# Designing a minibinder for a bacterial thermonuclease family protein

A surface that mixes greasy and charged side chains poses an awkward problem: a binder has to cover the hydrocarbon without cutting the charges off from water or a partner. The site on this bacterial thermonuclease family protein was such a surface, with phenylalanine, leucine and isoleucine set among arginines and acidic residues.

Target sequence: MLKRFVVCLIALLAFTHPAGADFRSYAVVQDDASLLIRNTIVRLYGIYIPDPSLYCGRNLRPSFCGNRAAVALNFKIQGFVTCREMGSYNDGSISAVCWAGRSNFDDGVDLGAYLVREGLALAGPDAPFEYRALERIAQANGLGIWGFQVDSFRPAPRF

Starting binder, 82 residues: MSKKKRVKKAIEKMAKKYPKYMNKLSKKDYKKLVKLVLEGEPEDYQLFLAMINPEDVMSKKFKKFMKDFQEEMEEILEEDDD

Co-folded model of the target and the binder:
């Protein structure tokens, strides 16, 4: 009796868990292409943004080799974003899927997908299939980071 | 009927159901798609179809197409196990 009652209460709470709810807020793009939303750093879920030094090292003007993903986000974001939290990191930042221009009448632009499609980010290991497909398309078209010849944009696995 | 012929018929079925995503396939693309279904993993032919339809990758209709395509192919590929 008691275990079944407790299980039902836990299941109801799990179905109403607020961490999956969308939130809409003003976002300030950071130099590393994270988003400052209120007092929280939000990192776009499912992507990896390579260090610009991997493809700007031939230019002796490092102050002009800014993060191209951050520039692209500033261009795409016209004020507010809608985000869905996916997780958190030990430093207090969160991982989220974020859209620009999302409303009841417009699905908006998935910002992670946008960066991957432009070749400004890589699909992460837990990325949805769509991000991996967009990465392959950007690579095939030589977009963004895929226009440079480097050994690897990803850190070596730690084992 | 051979597994290859069943896969070809299933691909033609998907082409009739989703002509928007399949009408761009050349004869060479069609042959490659059959090979990817028979020899590869689902992601292999899904990536190929996404490469053919780059503007549609994030659309809900394309996601449904990819799911239906995979279900149709997996049904045929599993028929040999009995």
């Amino acid at each position: 009796m008691l275990k079944r009652f407790v299980v039902c209460l836990i299941a109801l709470l799990a179905f109403t868990h607020p961490a999956g709810a969308d939130f809409r807020s003003y976002a300030v793009v950071q130099d590393d292409a994270s988003l400052l939303i209120r007092n929280t750093i939000v990192r776009l879920y499912g992507i990896y943004i390579p260090d610009p030094s991997l493809y700007c090292g031939r230019n002796l003007r490092p102050s002009f080799c800014g993060n191209r993903a951050a520039v692209a986000l500033n261009f795409k974001i016209q004020g507010f974003v809608t985000c869905r939290e996916m997780g958190s990191y030990n430093d207090g930042s969160i991982s989220a899927v974020c859209w620009a221009g999302r409303s009841n009448f417009d699905d908006g632009v998935d910002l992670g997908a946008y960066l991957v499609r432009e070749g400004l980010a890589l699909a992460g290991p837990d990325a949805p299939f769509e991000y991996r497909a967009l990465e392959r398309i950007a690579q095939a078209n030589g977009l963004g980071i895929w226009g440079f010849q480097v050994d690897s944009f990803r850190p070596a696995p730690r084992f | 009927m051979s597994k290859k012929k069943r896969v070809k018929k299933a691909i033609e079925k998907m082409a009739k159901k989703y002509p928007k995503y399949m009408n761009k396939l050349s004869k060479k693309d069609y042959k490659k798609l059959v090979k990817l279904v028979l020899e590869g993993e689902p992601e292999d032919y899904q990536l190929f179809l996404a490469m053919i339809n780059p503007e549609d990758v994030m659309s809900k209709k394309f996601k449904k197409f990819m799911k239906d395509f995979q279900e149709e192919m997996e049904e045929i590929l599993e028929e040999d196990d009995d």

All structures and binding outcomes here came from computation, and none was measured. Each round made one edit to the working design, the best binder so far, and was judged against it.

## The loop after helix 3 and the start of helix 4

Round 1, p.Glu55Lys, left predicted affinity essentially unchanged. The binder's Glu55, in the loop after helix 3, had only grazed the target's Arg117, and lysine found no lasting partner. Reversing a charge at such a peripheral position apparently mattered little, and Glu55 stayed.

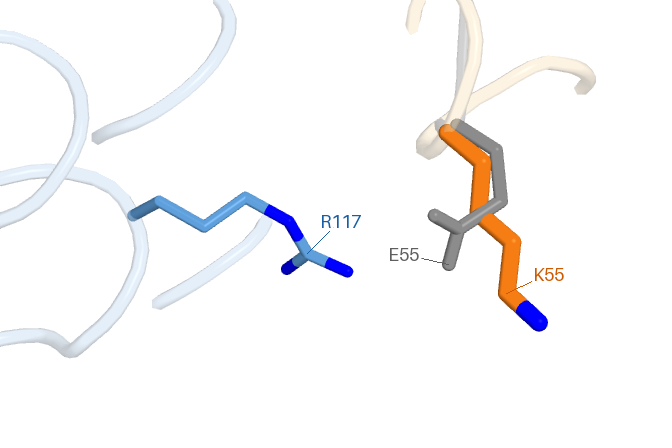
The p.Glu55Lys edit beside target Arg117, with the old side chain gray, the new one orange and target residues blue. These views use one predicted model apiece and draw its polar contacts as dashes; the text counts only contacts that most of the models share.

In round 2, p.Lys63Tyr was predicted to destabilize the complex severely. Lys63, on binder helix 4, had rested against the target's Glu130, whereas the tyrosine variant could not be placed reliably on the target. A flexible, positive side chain probably suited that acidic neighbor better than a bulky neutral ring.

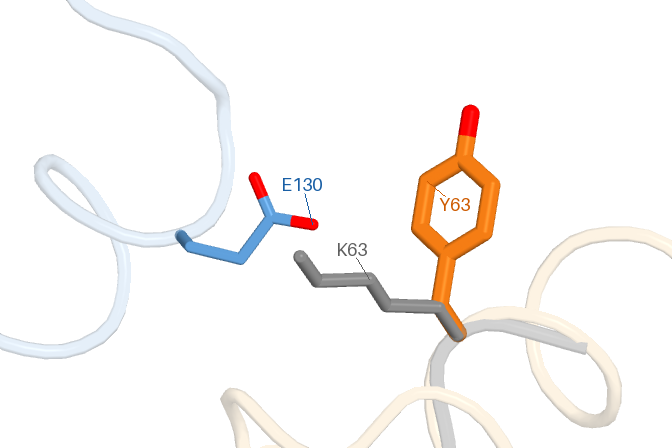
The p.Lys63Tyr edit near target Glu130, overlaid on the earlier design's pose.

## Helix 3 and the target's helical face

Round 3 brought p.Met51Phe, which was predicted to strengthen binding. On binder helix 3, Met51 had touched the target's Arg136 and Ile137. Phenylalanine kept both and also reached Ala140, plus Pro157 and Phe159 in the target's C-terminal tail. Its flat, nonpolar ring seemed to bridge helix and tail.

Other contacts shifted too. The binder's Lys32 met target Phe159, binder Asp44 formed a salt bridge with target Arg158, and binder Leu47 gained target Pro157 while losing Phe129. This variant became the working design.

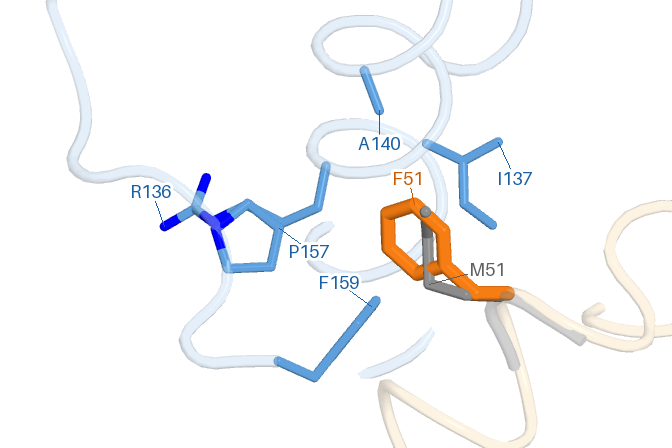
The p.Met51Phe edit among target Arg136, Ile137, Ala140, Pro157 and Phe159.

With p.Glu43Met in round 4, predicted affinity was much lower. Glu43, on binder helix 3, had lain against the target's Phe129 and formed a salt bridge with its Arg132. The variant had no dependable binding mode. Methionine offered hydrocarbon but no charge, so losing the ion pair was a likely cause, and Glu43 was kept.

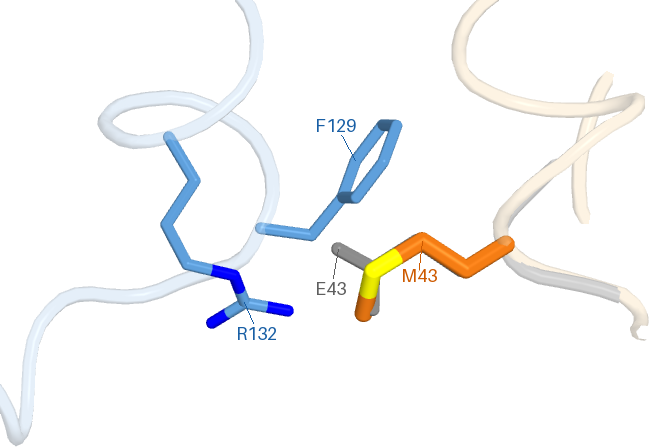
The p.Glu43Met edit near target Phe129 and Arg132, overlaid on the earlier design's pose.

The round 5 edit, p.Gln46Lys, scored above the working design and was carried forward alongside Phe51. Both glutamine and lysine at this helix 3 position leaned on the target's Phe129, so the contacts did not explain the gain. Lysine can lay its methylene chain or its positive charge against an aromatic ring, which may have helped.

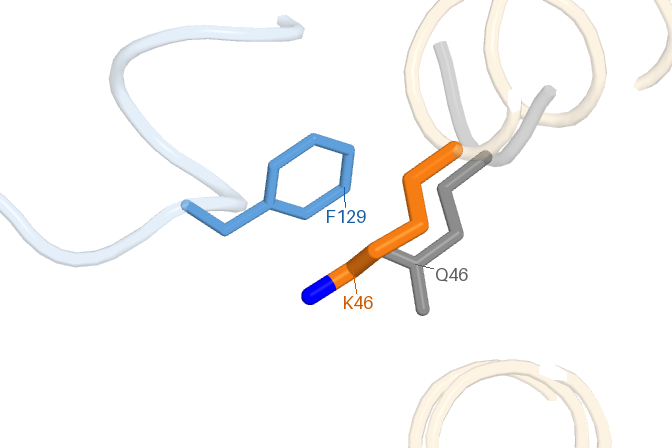
The p.Gln46Lys edit beside target Phe129.

Round 6 tried p.Phe51Trp, and it was predicted to weaken binding sharply. The binder's Phe51 had fitted between the target's helix and tail, but with tryptophan the modelled arrangement became uncertain. The larger double ring may have been too much for that space. Phe51 remained.

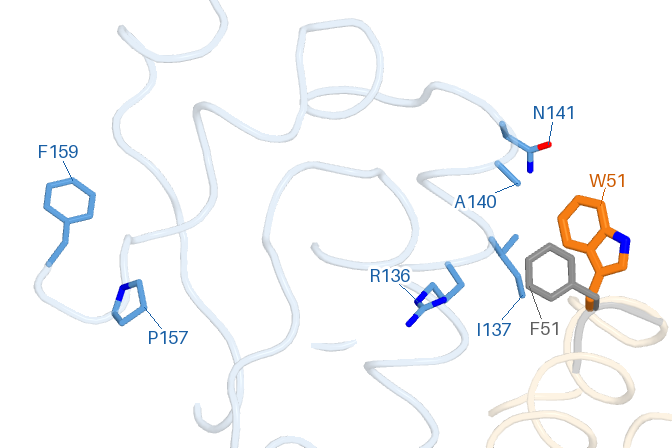
The p.Phe51Trp edit with target Arg136, Ile137, Ala140, Asn141, Pro157 and Phe159.

## Where the binder's loop and helix 3 met the target

In round 7, p.Val57Arg scored far below the working design. Val57, in the binder's loop, had nestled against the target's Glu130 and Leu134, and the arginine variant yielded no trustworthy complex. Although Glu130 offered an opposite charge, the spot appeared to suit a compact, nonpolar side chain.

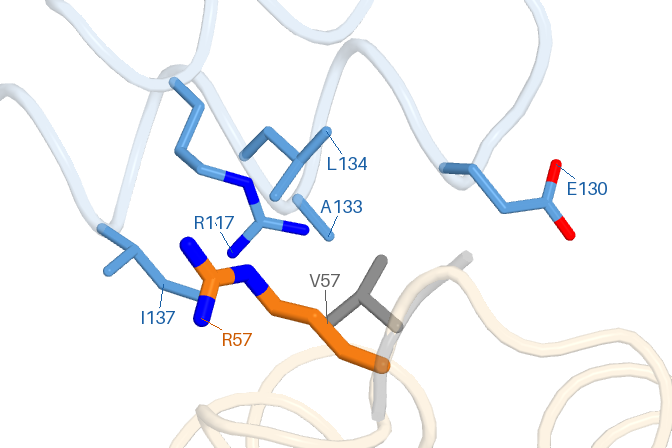
The p.Val57Arg edit near target Arg117, Glu130 and Leu134, overlaid on the earlier design's pose.

Predicted affinity was also much lower for p.Pro54Gln in round 8. The binder's Pro54 had sat against target Ile137 while its backbone accepted a hydrogen bond from target Arg117. With glutamine, the binder's placement was unresolved. Proline restricts the backbone, so it plausibly held the loop in shape for both interactions.

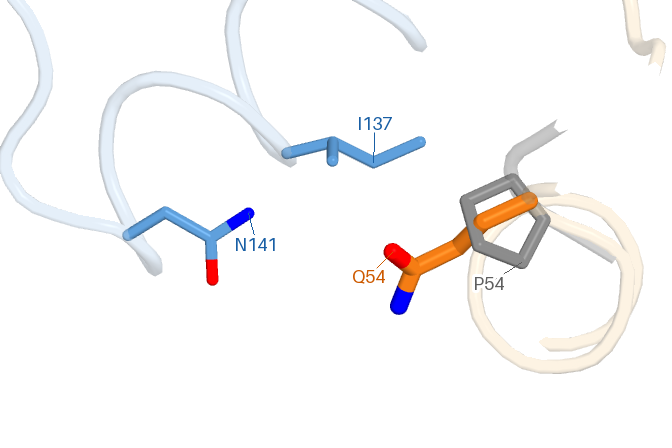
The p.Pro54Gln edit near target Ile137 and Asn141, overlaid on the earlier design's pose.

Round 9, p.Lys46Tyr, was predicted to destabilize the complex greatly. The binder's Lys46 had lain along target Phe129, but a ring in its place left no convincing docked structure. Since glutamine and lysine had both been accommodated, the position may have needed a slender, flexible side chain. Lys46 stayed.

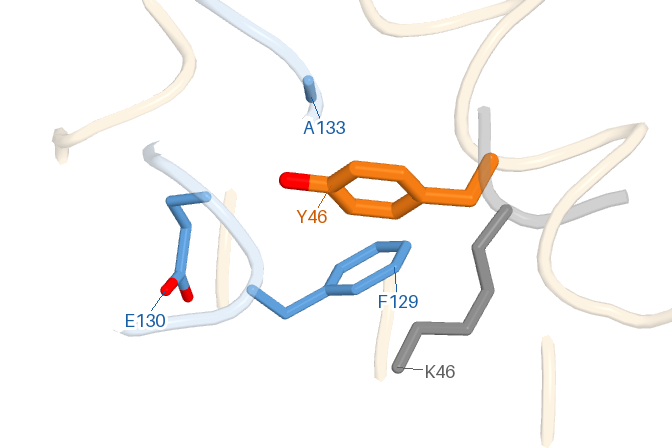
The p.Lys46Tyr edit with target Phe129, Glu130 and Ala133.

The p.Met58Asn variant of round 10 scored far below the working design. From the binder's loop, Met58 had reached the target's Asp110, Ala113, Glu130 and Leu134. The asparagine variant could not be positioned with any certainty. A short, polar amide probably could neither span that patch nor cover its nonpolar parts.

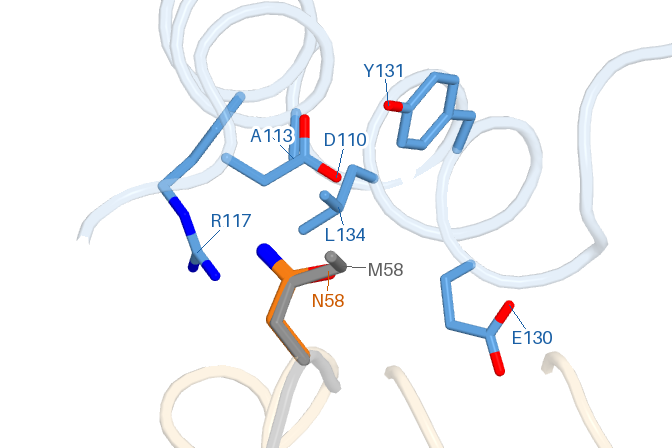
The p.Met58Asn edit near target Asp110, Ala113, Glu130 and Leu134, overlaid on the earlier design's pose.

## Between the target's helix and its tail

Round 11 introduced p.Phe51Ile, and predicted affinity was lower. Of the target residues the binder's ring had touched, isoleucine held only Arg136. Being greasy was apparently not enough, as this shorter, branched side chain did not reach the tail.

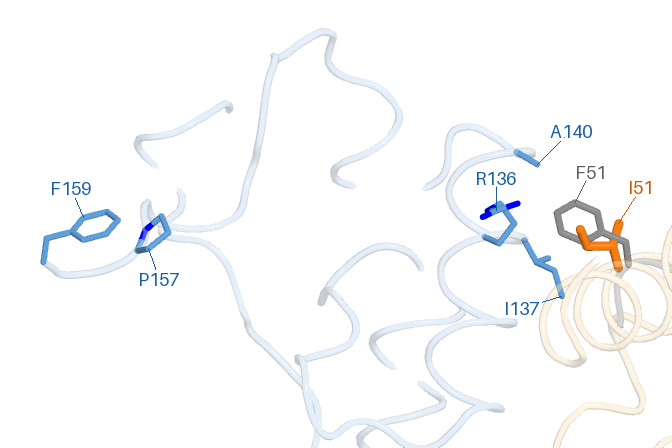
The p.Phe51Ile edit with target Arg136, Ile137, Ala140, Pro157 and Phe159.

In round 12, p.Phe51Lys was predicted to weaken binding. Lysine merely brushed the target's Arg136 and Ile137 and lost the ring's other contacts. It had length but little flat surface, and its positive charge was probably a poor match for the neighboring arginine.

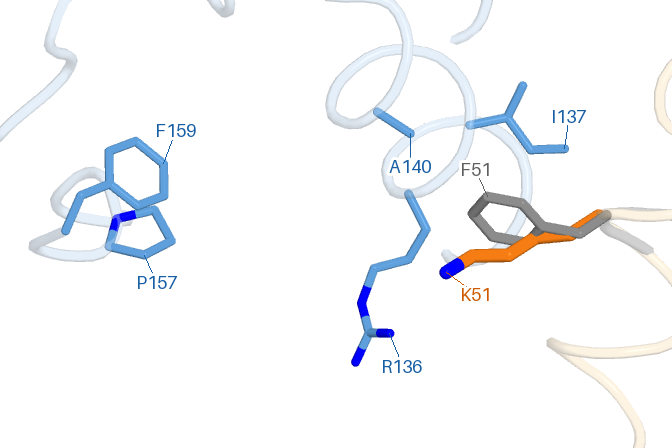
The p.Phe51Lys edit with target Arg136, Ile137, Ala140, Pro157 and Phe159.

Round 13's p.Lys32Leu scored below the working design. Lys32, on binder helix 2, had pressed against the target's Phe159, while leucine made only glancing contact. Reach seemed to matter more here than hydrophobicity, and the longer lysine was retained.

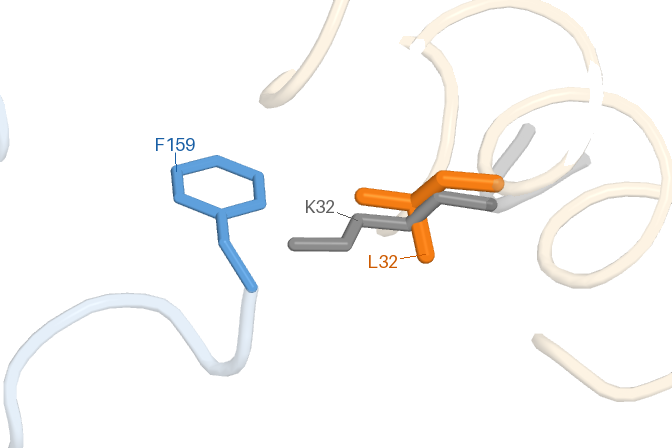
The p.Lys32Leu edit beside target Phe159.

For p.Asp44Ile in round 14, predicted affinity was far lower, and no reliable complex emerged. The binder's Asp44, on helix 3, only skimmed target Phe159 in the working design, too little to explain such a drop. Its earlier pairing with target Arg158 suggested a role for the negative charge, though isoleucine could also have disturbed the binder's own helix.

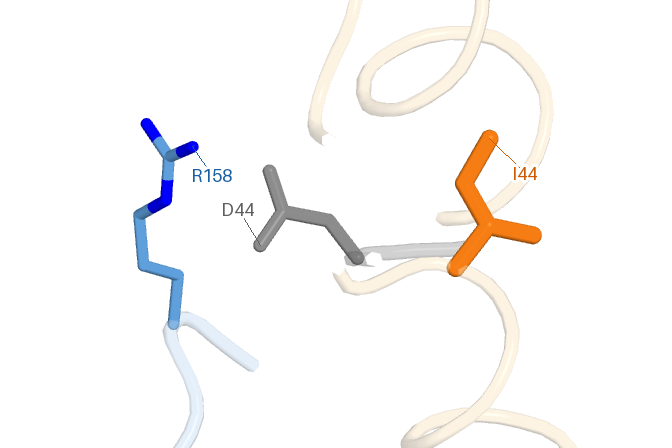
The p.Asp44Ile edit near target Arg158, overlaid on the earlier design's pose.

Round 15 tested p.Phe51Tyr, which was predicted to weaken binding by a large margin. Tyrosine only grazed the target's Ile137, Ala140 and Asn141, and lost Arg136 and the tail. Its sole difference from phenylalanine is a hydroxyl, so the site apparently lacked room or a good polar partner at the ring's tip.

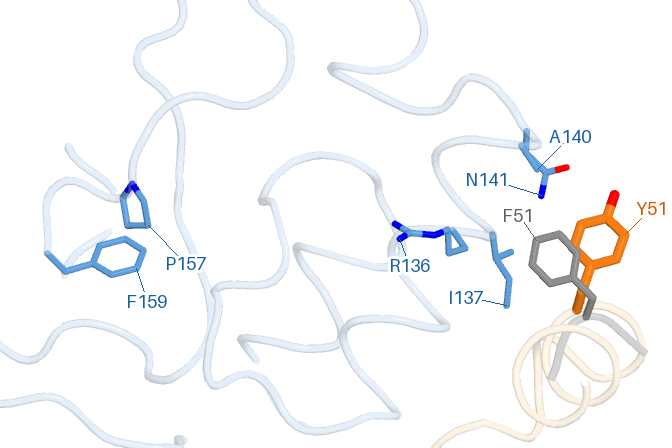
The p.Phe51Tyr edit with target Arg136, Ile137, Ala140, Asn141, Pro157 and Phe159.

With p.Phe48Leu in round 16, predicted affinity was about the same. Both side chains at this position on binder helix 3 sat against the target's Phe159, suggesting that nonpolar bulk sufficed without an aromatic ring. The working design kept Phe48.

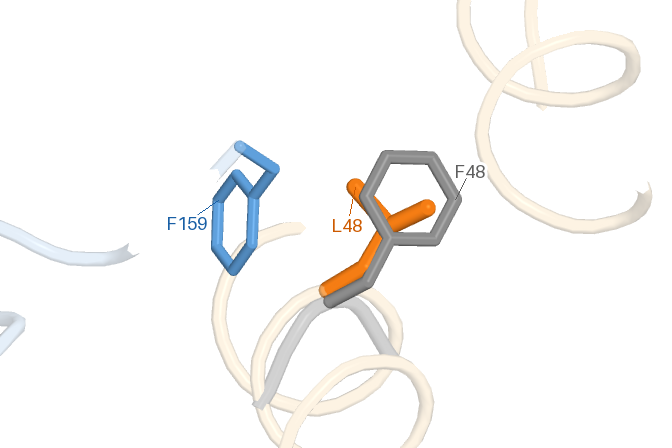
The p.Phe48Leu edit beside target Phe159.

In round 17, p.Phe51Leu scored below the working design. Leucine touched the target's Arg136 and Ile137, as the original methionine had, but missed Ala140, Pro157 and Phe159. It seemed too small to bridge helix and tail, so Phe51 stayed.

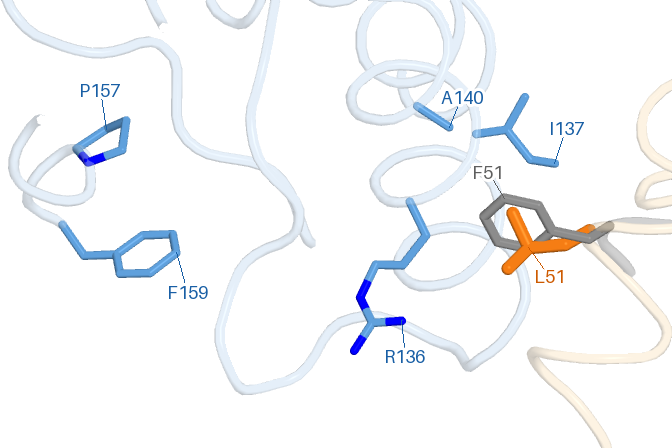
The p.Phe51Leu edit with target Arg136, Ile137, Ala140, Pro157 and Phe159.

## The whole interface

The best design overall carried p.Gln46Lys + p.Met51Phe. It scored far above the starting binder, and its interface was predicted with confidence.

Final binder sequence: MSKKKRVKKAIEKMAKKYPKYMNKLSKKDYKKLVKLVLEGEPEDYKLFLAFINPEDVMSKKFKKFMKDFQEEMEEILEEDDD

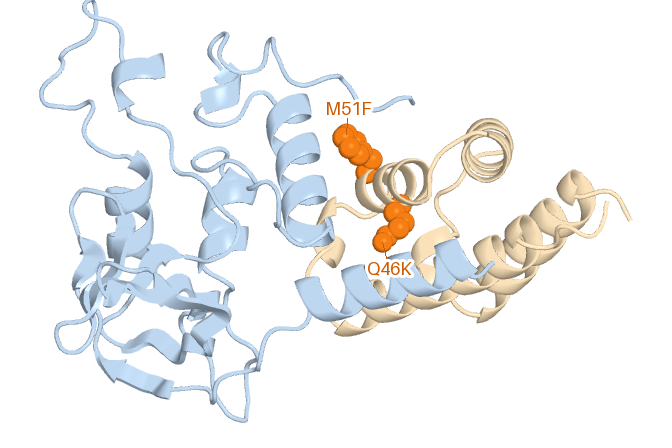
The final complex, with the target pale blue, the binder pale orange and side chains that differ from the start as orange spheres.

The predictions favored a nonpolar core with closely matched side chains. Binder position 51 did best with phenylalanine, which linked the target's Arg136, Ile137 and Ala140 to Pro157 and Phe159. Aliphatic residues and lysine fell short there, and tyrosine and tryptophan fared much worse. In the binder's loop, the models preferred rigid Pro54 against target Ile137, and compact Val57 and long Met58 over target Leu134. The polar or charged replacements tried at these three positions were all heavily disfavored.

Around that core, the predictions favored keeping the binder's charges: Glu43 for target Arg132, Lys46 on Phe129, Lys63 by Glu130, Lys32 on Phe159, and Asp44 near the tail. Binder Leu36, Leu47 and Met66 added nonpolar contacts, and binder Lys60 paired with target Asp107, though none of these was tested. Positions 48 and 55 each tolerated the edit tried. The models argued chiefly against overfilling position 51, making the loop's nonpolar contacts polar, and trading the surrounding charges for greasy or aromatic side chains.